The target is a STAS/SEC14 domain-containing protein from Deferribacter.

Target sequence: MDRLQVISHKGKTIIYLDFSKATPMEFYQLIEEGKKVISSLQKGSVYTLVNVTDLMGGKEQQLALKDFAEHNKPFVKVGAVVGVTGWRKAVYSLILRLTGRKNLKLCNTLEEAKDWLATQ

Starting nanobody, numbered sequentially along its chain: QVQLVESGGGLVQAGGTLKLSCAASGSIANFLNVAWYRQAPGKQRELVASISSSGKMAYADSVKGRFTISKDNAENTLYLRMNSLKPEDTAVYYCKAKTLYRILLDNYWGQGTQVTVSS

The predicted pose of the binder on its target:
């Protein structure tokens, strides 16, 4: 399955970005493709689901995720994130603070995230 | 529909050079991503090189410095120039294109071209 998908769940169109276990090459490719897809949609309209389960990365990848969150901010209506565990919680919180994103929710599973997005 | 057709594979001695071509039935200028993959016997298909929509090129560590990806938008063709070939480069090489039209994401694959590197 491709790491970037457009899925329909209970009538909601969701942009799914699967960073799980991504290699550095896959990670940066998905960042660039995700930016292109999200910025092609109407501002304030986009529902996103981001999976960072077991994503490994250092400062460079963390900065890229911050830049990604900043880029997407004007387009995203609401987003869900899964796989934020351990050290990723501190990175997630810092990214929210630095970007001013207030429209993201941490979910425990992909199905929980999809169901929550469908209520929004 | 986009069709992709690879050519340029063959048998080459170690240290040799090959240039693979991938002809597309439609414009490749607006593809979200174009890439070369390979699959060796008994292994999973792996990403070798890609060109993003912004023109950024990326390579797997195993081929960096030896392979060069390029595209010719006027001829709708993607290339992979392979230098300093090794027996471990032996595989079927596949061209892949990812398109975005409005909200529709599509992935297209070629049929593959065999590259065999003898010692």
């Amino acid at each position: 399955m491709d790491r970037l998908q457009v899925i329909s769940h209970k009538g909601k169109t969701i942009i799914y970005l699967d960073f799980s276990k991504a290699t550095p090459m896959e990670f940066y490719q998905l960042i660039e493709e995700g930016k292109k897809v999200i910025s092609s949609l109407q501002k304030g309209s986009v529902y996103t689901l981001v999976n960072v389960t077991d994503l490994m990365g250092g400062k460079e990848q963390q900065l890229a995720l911050k830049d990604f969150a900043e880029h997407n901010k004007p387009f995203v209506k609401v987003g869900a994130v899964v796989g934020v565990t351990g050290w990723r919680k501190a990175v997630y919180s810092l990214i929210l603070r630095l970007t001013g994103r207030k429209n993201l929710k941490l979910c425990n599973t992909l199905e929980e995230a999809k169901d929550w997005l469908a209520t929004q | 529909q986009v069709q992709l057709v690879e050519s340029g594979g063959g048998l080459v001695q170690a240290g040799g050079t090959l240039k693979l071509s991938c002809a597309a039935s439609g414009s490749i200028a607006n593809f979200l991503n174009v890439a070369w993959y390979r699959q060796a016997p008994g292994k999973q298909r792996e990403l070798v090189a890609s060109i993003s929509s912004s023109g950024k090129m990326a390579y797997a560590d195993s081929v960096k410095g030896r392979f060069t990806i390029s595209k010719d938008n006027a001829e709708n063709t993607l290339y992979l120039r392979m230098n300093s070939l090794k027996p471990e480069d032996t595989a079927v090489y596949y061209c892949k294109a990812k398109t975005l039209y409005r909200i529709l994401l599509d992935n297209y694959w070629g049929q593959g071209t065999q590259v065999t590197v003898s010692s």

All structures and effects on binding here are computed, not measured, and reflect how a structure prediction model judges the interface.

## N30S+V34L+L100F+L105I

What does N30S+V34L+L100F+L105I do to the starting nanobody? This mutant is predicted to bind better, and all four mutations carry forward. In the binder's CDR3 loop, L100 rests against target V37, and the larger F100 reaches L41 as well. I105 keeps the old leucine's contacts with target L4, Q5 and V6. Positions 30 and 34 make no lasting contact before or after.

Elsewhere, binder L32, N33 and K56 gain contacts with target V37, Q29 and E32, respectively, while S52 loses its hydrogen bond to target E32 and K96 its salt bridge to target D2. Broader hydrophobic coverage may explain the gain, but no single mutation can take the credit.

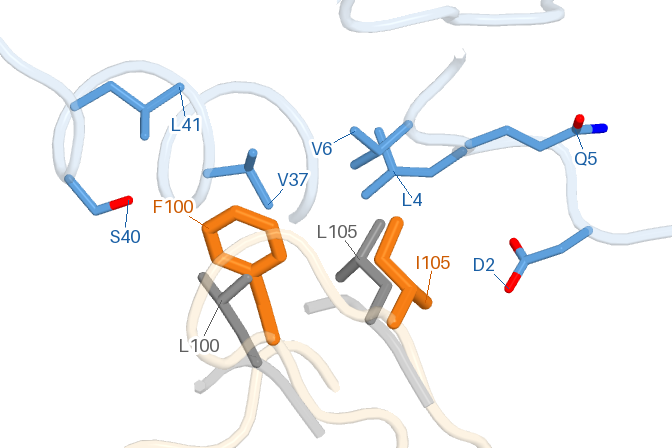
L100F and L105I near target L4, Q5, V6, V37 and L41, with old side chains in gray, new ones in orange and target residues in blue. Each close-up shows one of several predicted models, with close polar atoms joined by dashes; the text goes by what most predictions agree on, which may be fewer bonds.

## L32H+N33D+S50K+I105N

How does L32H+N33D+S50K+I105N compare with the best design so far? Predicted binding is far worse, and the model cannot place the mutant reliably. Beforehand, binder L32 lies against target K36 and V37, N33 hydrogen-bonds to target Q29, S50 grazes target M25 and Q29, and I105 covers the target strand from L4 to V6. Making two hydrophobic contacts polar while adding two charges gives several possible causes.

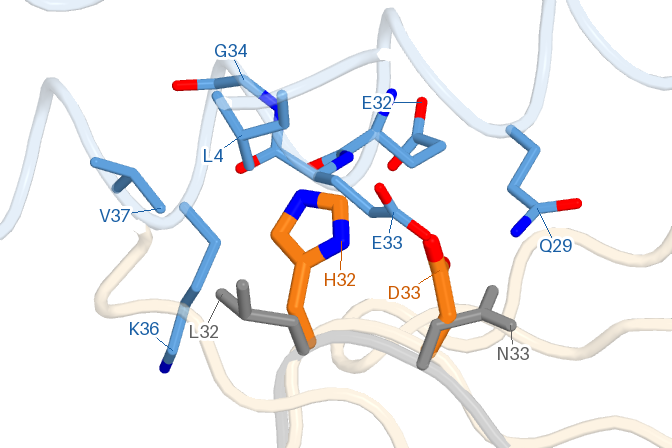
L32H and N33D, laid onto the earlier design's pose, near target Q29, E33, K36 and V37.

## S54D

What happens with S54D, in CDR2? The mutant is predicted to bind about as well as the best design so far, so serine stays. Its hydrogen bond to target E32 gives way to a pairing of negative charges, and a few other contacts drop out. Meanwhile, binder S53 gains a hydrogen bond to target K36 and K96 regains its salt bridge to target D2, which may offset the cost.

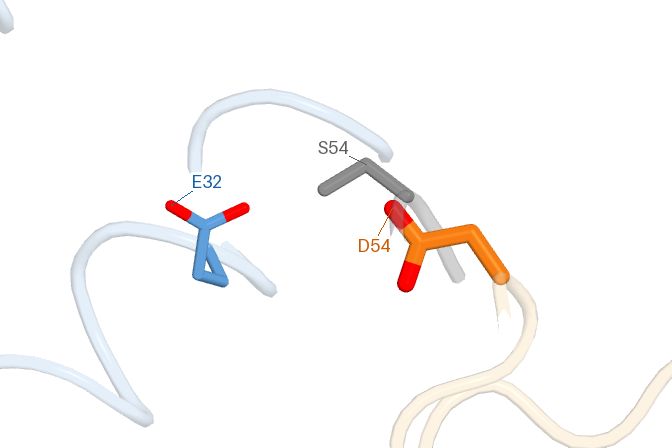
S54D beside target E32.

## F100D

Where does F100D leave the design? It is predicted to bind far worse. The binder's phenylalanine covers target V37 and L41, whereas the aspartate mutant has no dependable docked structure. A short, charged side chain probably pays heavily for leaving water, and these hydrophobic residues offer it little in return.

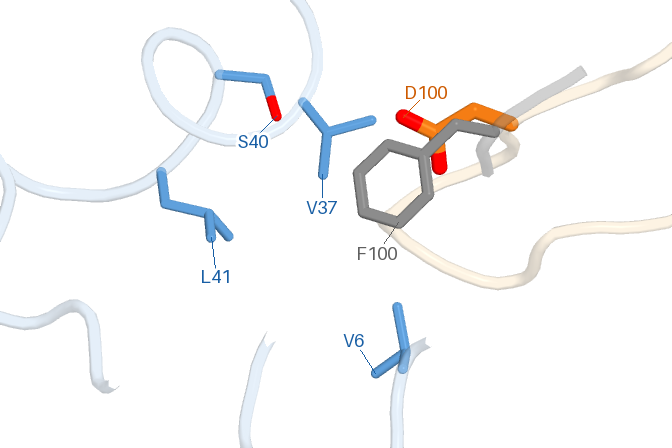
F100D with target V6, V37, S40 and L41.

## Y59S

Does Y59S make a difference? Predicted binding is essentially unchanged, and the mutation is not kept. This CDR2 tyrosine only brushes target M25, as does the serine, so the ring seems to add little to the interface.

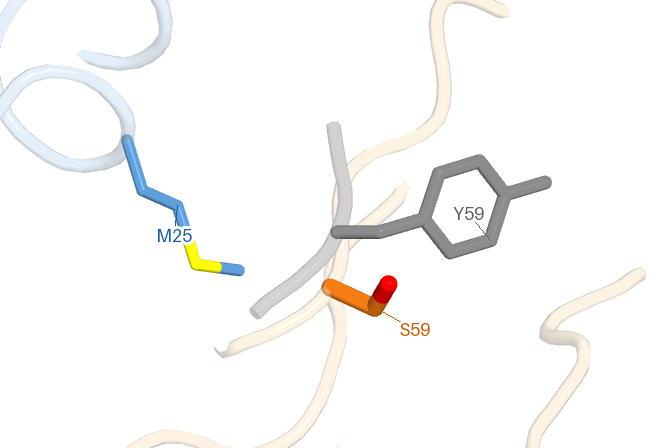
Y59S next to target M25.

## L32K

What is the effect of L32K, in CDR1? The model predicts far worse binding and finds no convincing arrangement for the pair. The binder's leucine sits against target K36 and V37. Lysine would bring a positive charge next to another lysine and a hydrophobic valine, which likely suits neither.

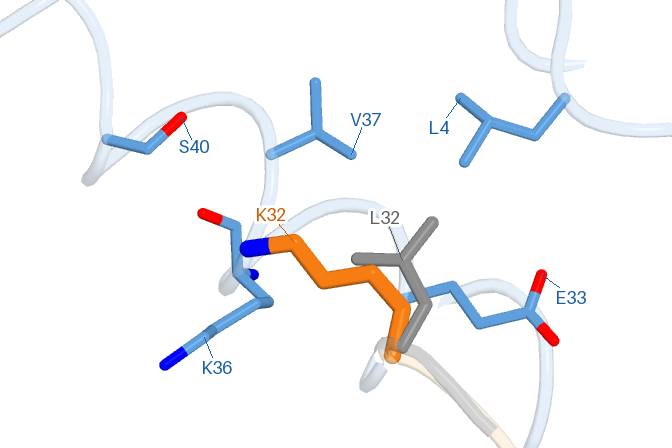
L32K, overlaid on the earlier design's pose, near target E33, K36 and V37.

## S52R+S53W+K98I+N107R

How does S52R+S53W+K98I+N107R fare? It is predicted to bind far worse than the best design so far, with no trustworthy pose. Before the change, binder S52 and S53 fit against target E32 and K36, K98 forms salt bridges with target D2 and E33, and N107 hydrogen-bonds to that same D2. Crowding by three bulky side chains and the loss of the lysine's charge are both plausible causes, and this mutant cannot separate them.

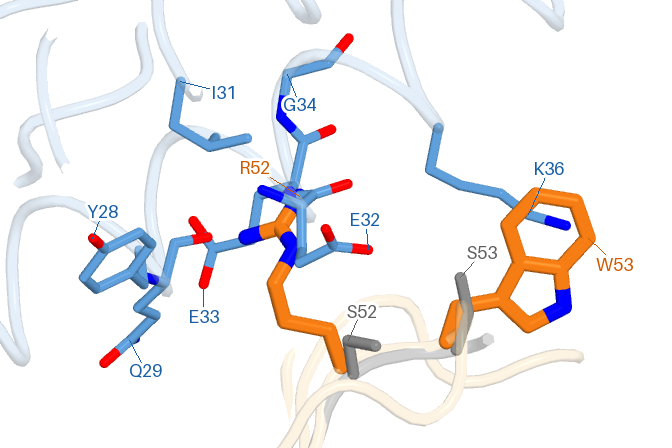
S52R and S53W, placed on the earlier design's pose, near target Y28, Q29, E32 and K36.

## N33D

What does N33D do alone? Binding is expected to be far worse. The binder's asparagine hydrogen-bonds to target Q29 and lies against both Q29 and E33, while the mutant's placement is uncertain. Aspartate is nearly the same shape, so the likely trouble is its negative charge beside target E33.

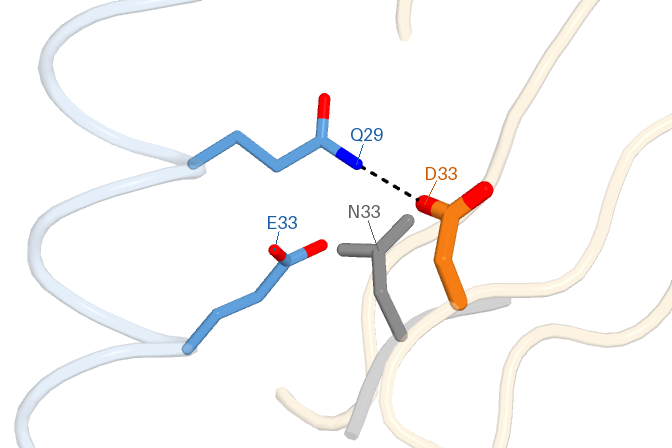
N33D beside target Q29 and E33.

## N33G

And if N33G removes that side chain altogether? The prediction stays about level, so the best design so far stands. Glycine gives up the hydrogen bond to target Q29 and only skims E33. Binder S52 and S54 lose their contacts with target E32, while K96 recovers its salt bridge to target D2. The asparagine's hydrogen bond appears dispensable, which supports charge as the problem with aspartate.

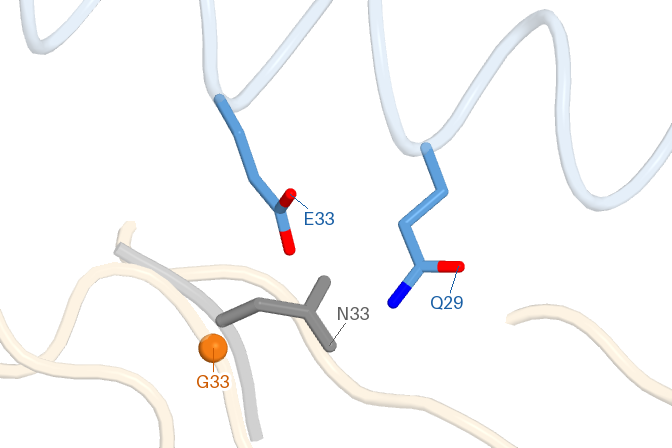
N33G with target Q29 and E33.

## K98H

How does the design respond to K98H? This mutant is predicted to bind far worse, and the model settles on no clear complex. The binder's lysine bridges two target acids, D2 and E33. Histidine is shorter and mostly uncharged at neutral pH, so it probably lacks both the reach and the charge for that job.

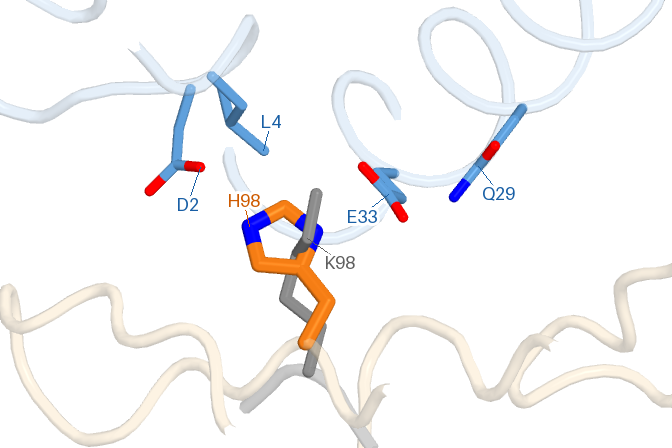
K98H among target D2, L4, Q29 and E33.

## S54K

What comes of a positive charge in CDR2, through S54K? Predicted binding gets worse. The binder's serine hydrogen-bonds to target E32, but lysine hardly meets that glutamate despite their opposite charges. Binder K56 also loses its salt bridge to E32, although S52 gains a hydrogen bond there. The long side chain may disturb an existing charge pair without supplying its own.

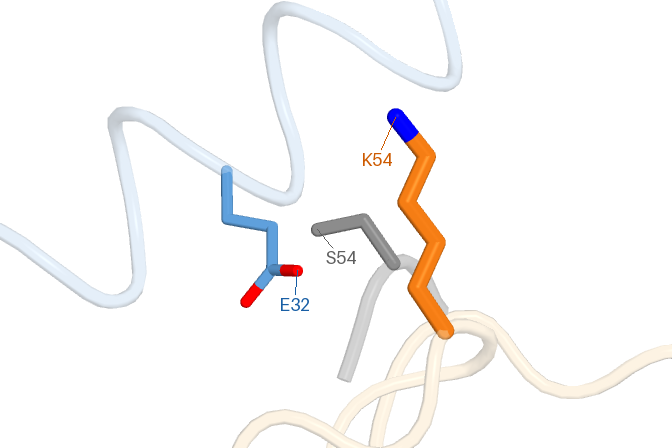
S54K near target E32.

## L32S+N33Q+S52D+F100S

What about L32S+N33Q+S52D+F100S? The combination is predicted to bind far worse, and its pose is too uncertain to read. In the best design so far, L32 and F100 together cover target K36, V37 and L41, N33 meets target Q29 and E33, and S52 touches target E32. The two new serines would strip away hydrophobic contact and the aspartate would face an acid, though the blame cannot be divided.

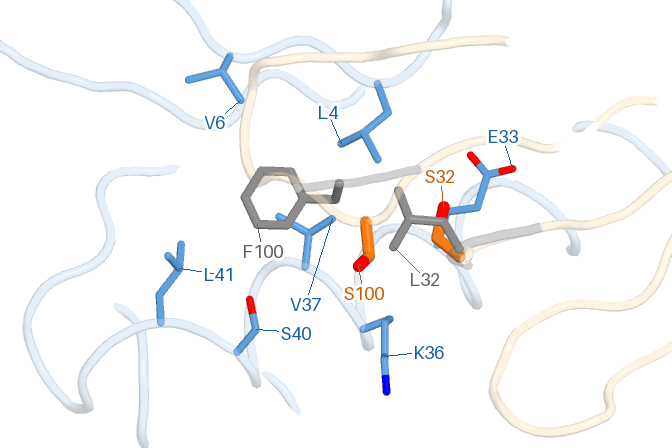
L32S and F100S, laid onto the earlier design's pose, near target K36, V37 and L41.

## L32K+N33Y+S54K+N107Y

Which way does L32K+N33Y+S54K+N107Y move the design? Toward far worse predicted binding, with no reliable complex. It replaces the binder leucine lying on target K36 and V37, along with three residues that hydrogen-bond to target Q29, E32 and D2. L32K and S54K each hurt alone, so the result says little about the tyrosines.

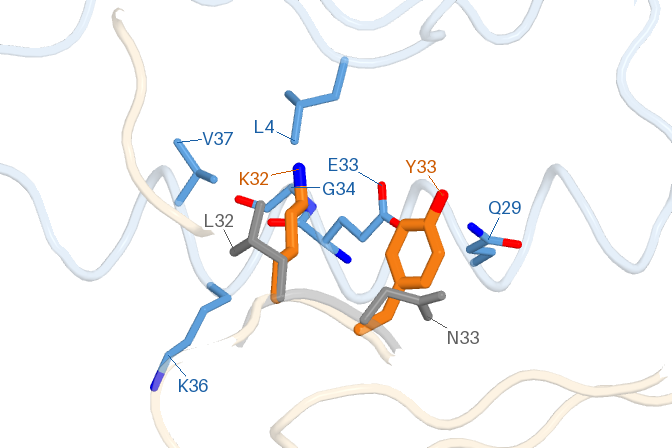
L32K and N33Y, overlaid on the earlier design's pose, near target Q29, E33, K36 and V37.

## F100T

How does an uncharged replacement, F100T, turn out? It is predicted to bind far worse. The binder loses the ring that spans target V37 and L41, and the model no longer docks it with confidence. Taken with F100D, this suggests that the site needs hydrophobic bulk, and that avoiding charge is not enough.

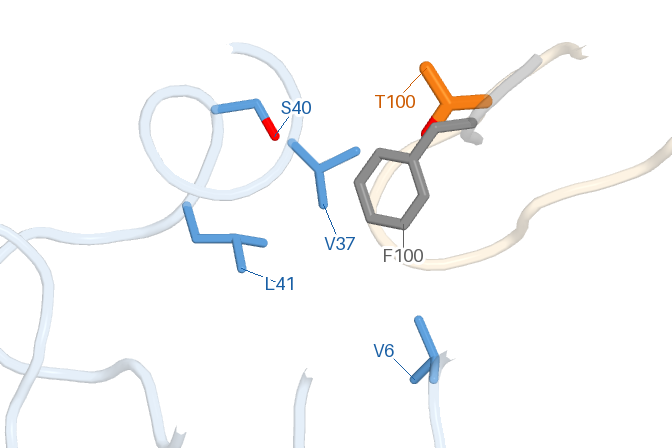
F100T beside target V6, V37, S40 and L41.

## N33S

What does N33S change? This mutant is predicted to bind better and becomes the best design so far. Where the binder's asparagine hydrogen-bonds to target Q29, serine bonds to target E33 while staying snug against it. A small, neutral hydrogen-bond donor seems to suit this glutamate, which glycine scarcely engages and aspartate would repel.

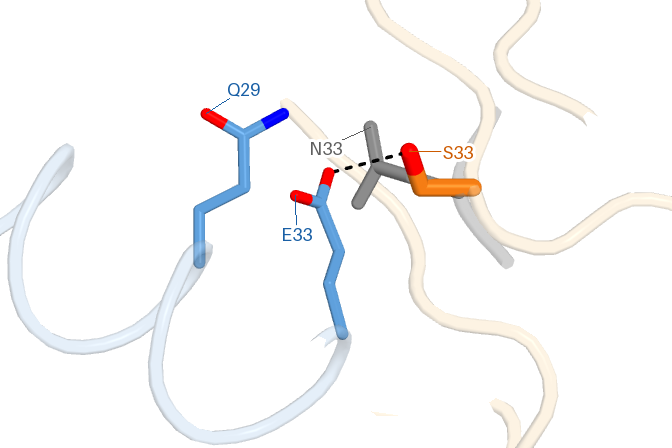
N33S next to target Q29 and E33.

## S52D

What happens with S52D as the only new mutation? Modelled binding is far worse, so serine stays. Binder S52 nestles against target E32, and aspartate puts a negative charge close to that acid. Binder A58 also loses contact with target M25. Repulsion is the likely cause, and since S54D is tolerated near the same glutamate, position 52 may have less room to adjust.

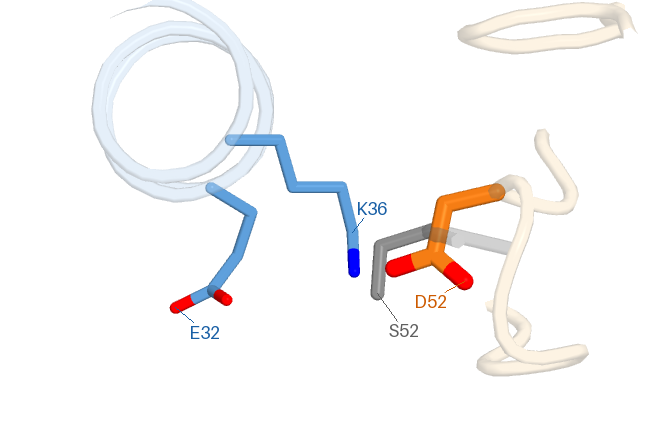
S52D with target E32 and K36.

## I103L

Does swapping one isomer for another, I103L, matter? The mutant is predicted to bind far better, and the mutation is kept. The CDR3 isoleucine only grazes target V6, whereas leucine settles against target T13. Binder S53 and F100 also regain contact with target K36 and L41, respectively, while L32 loses a contact with target E33. Moving the side chain's branch farther from the backbone may let the loop fit more closely, though these modest changes don't fully explain so large a gain.

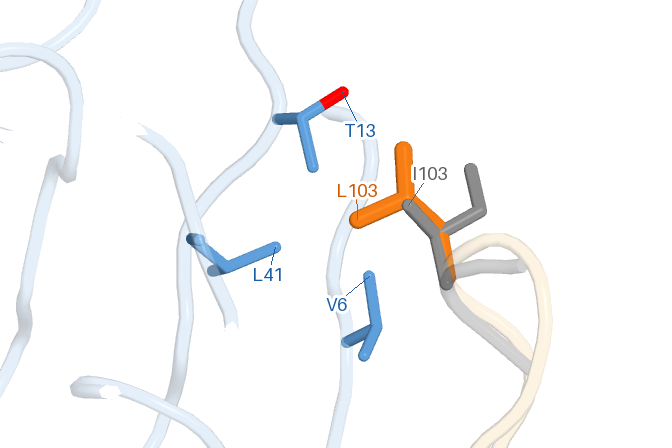
I103L near target V6, T13 and L41.

## The resulting design

The best design overall is N30S+N33S+V34L+L100F+I103L+L105I. It is predicted to bind far better than the starting nanobody, and its interface is modelled with confidence.

Final sequence: QVQLVESGGGLVQAGGTLKLSCAASGSIASFLSLAWYRQAPGKQRELVASISSSGKMAYADSVKGRFTISKDNAENTLYLRMNSLKPEDTAVYYCKAKTFYRLLIDNYWGQGTQVTVSS

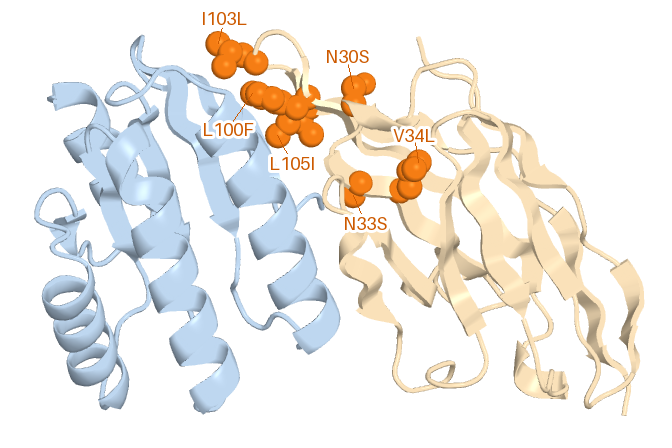
The whole final complex, with the target in pale blue, the binder in pale orange and side chains that differ from the start as orange spheres.

## What this target wants

The predictions favor hydrophobic cover around target V37: binder L32 against K36 and V37, and a large nonpolar side chain such as F100 across V37 and L41. On the target's strands, they favor leucine at binder position 103 against T13, and accept leucine or isoleucine at 105 along L4, Q5 and V6.

For the target's acids, they favor a long positive side chain, binder K98, between D2 and E33, with small neutral residues nearby: S33 at target E33 and S52 at target E32. Binder S54 and K56 also engage E32, N107 bonds to target D2, and L47 and A58 rest on target M25, though of these only S54 is tested alone.

The changes to avoid, by these predictions, are aspartate at binder position 33 or 52, lysine at 32 or 54, loss of the lysine at 98, and a small polar or charged residue at 100.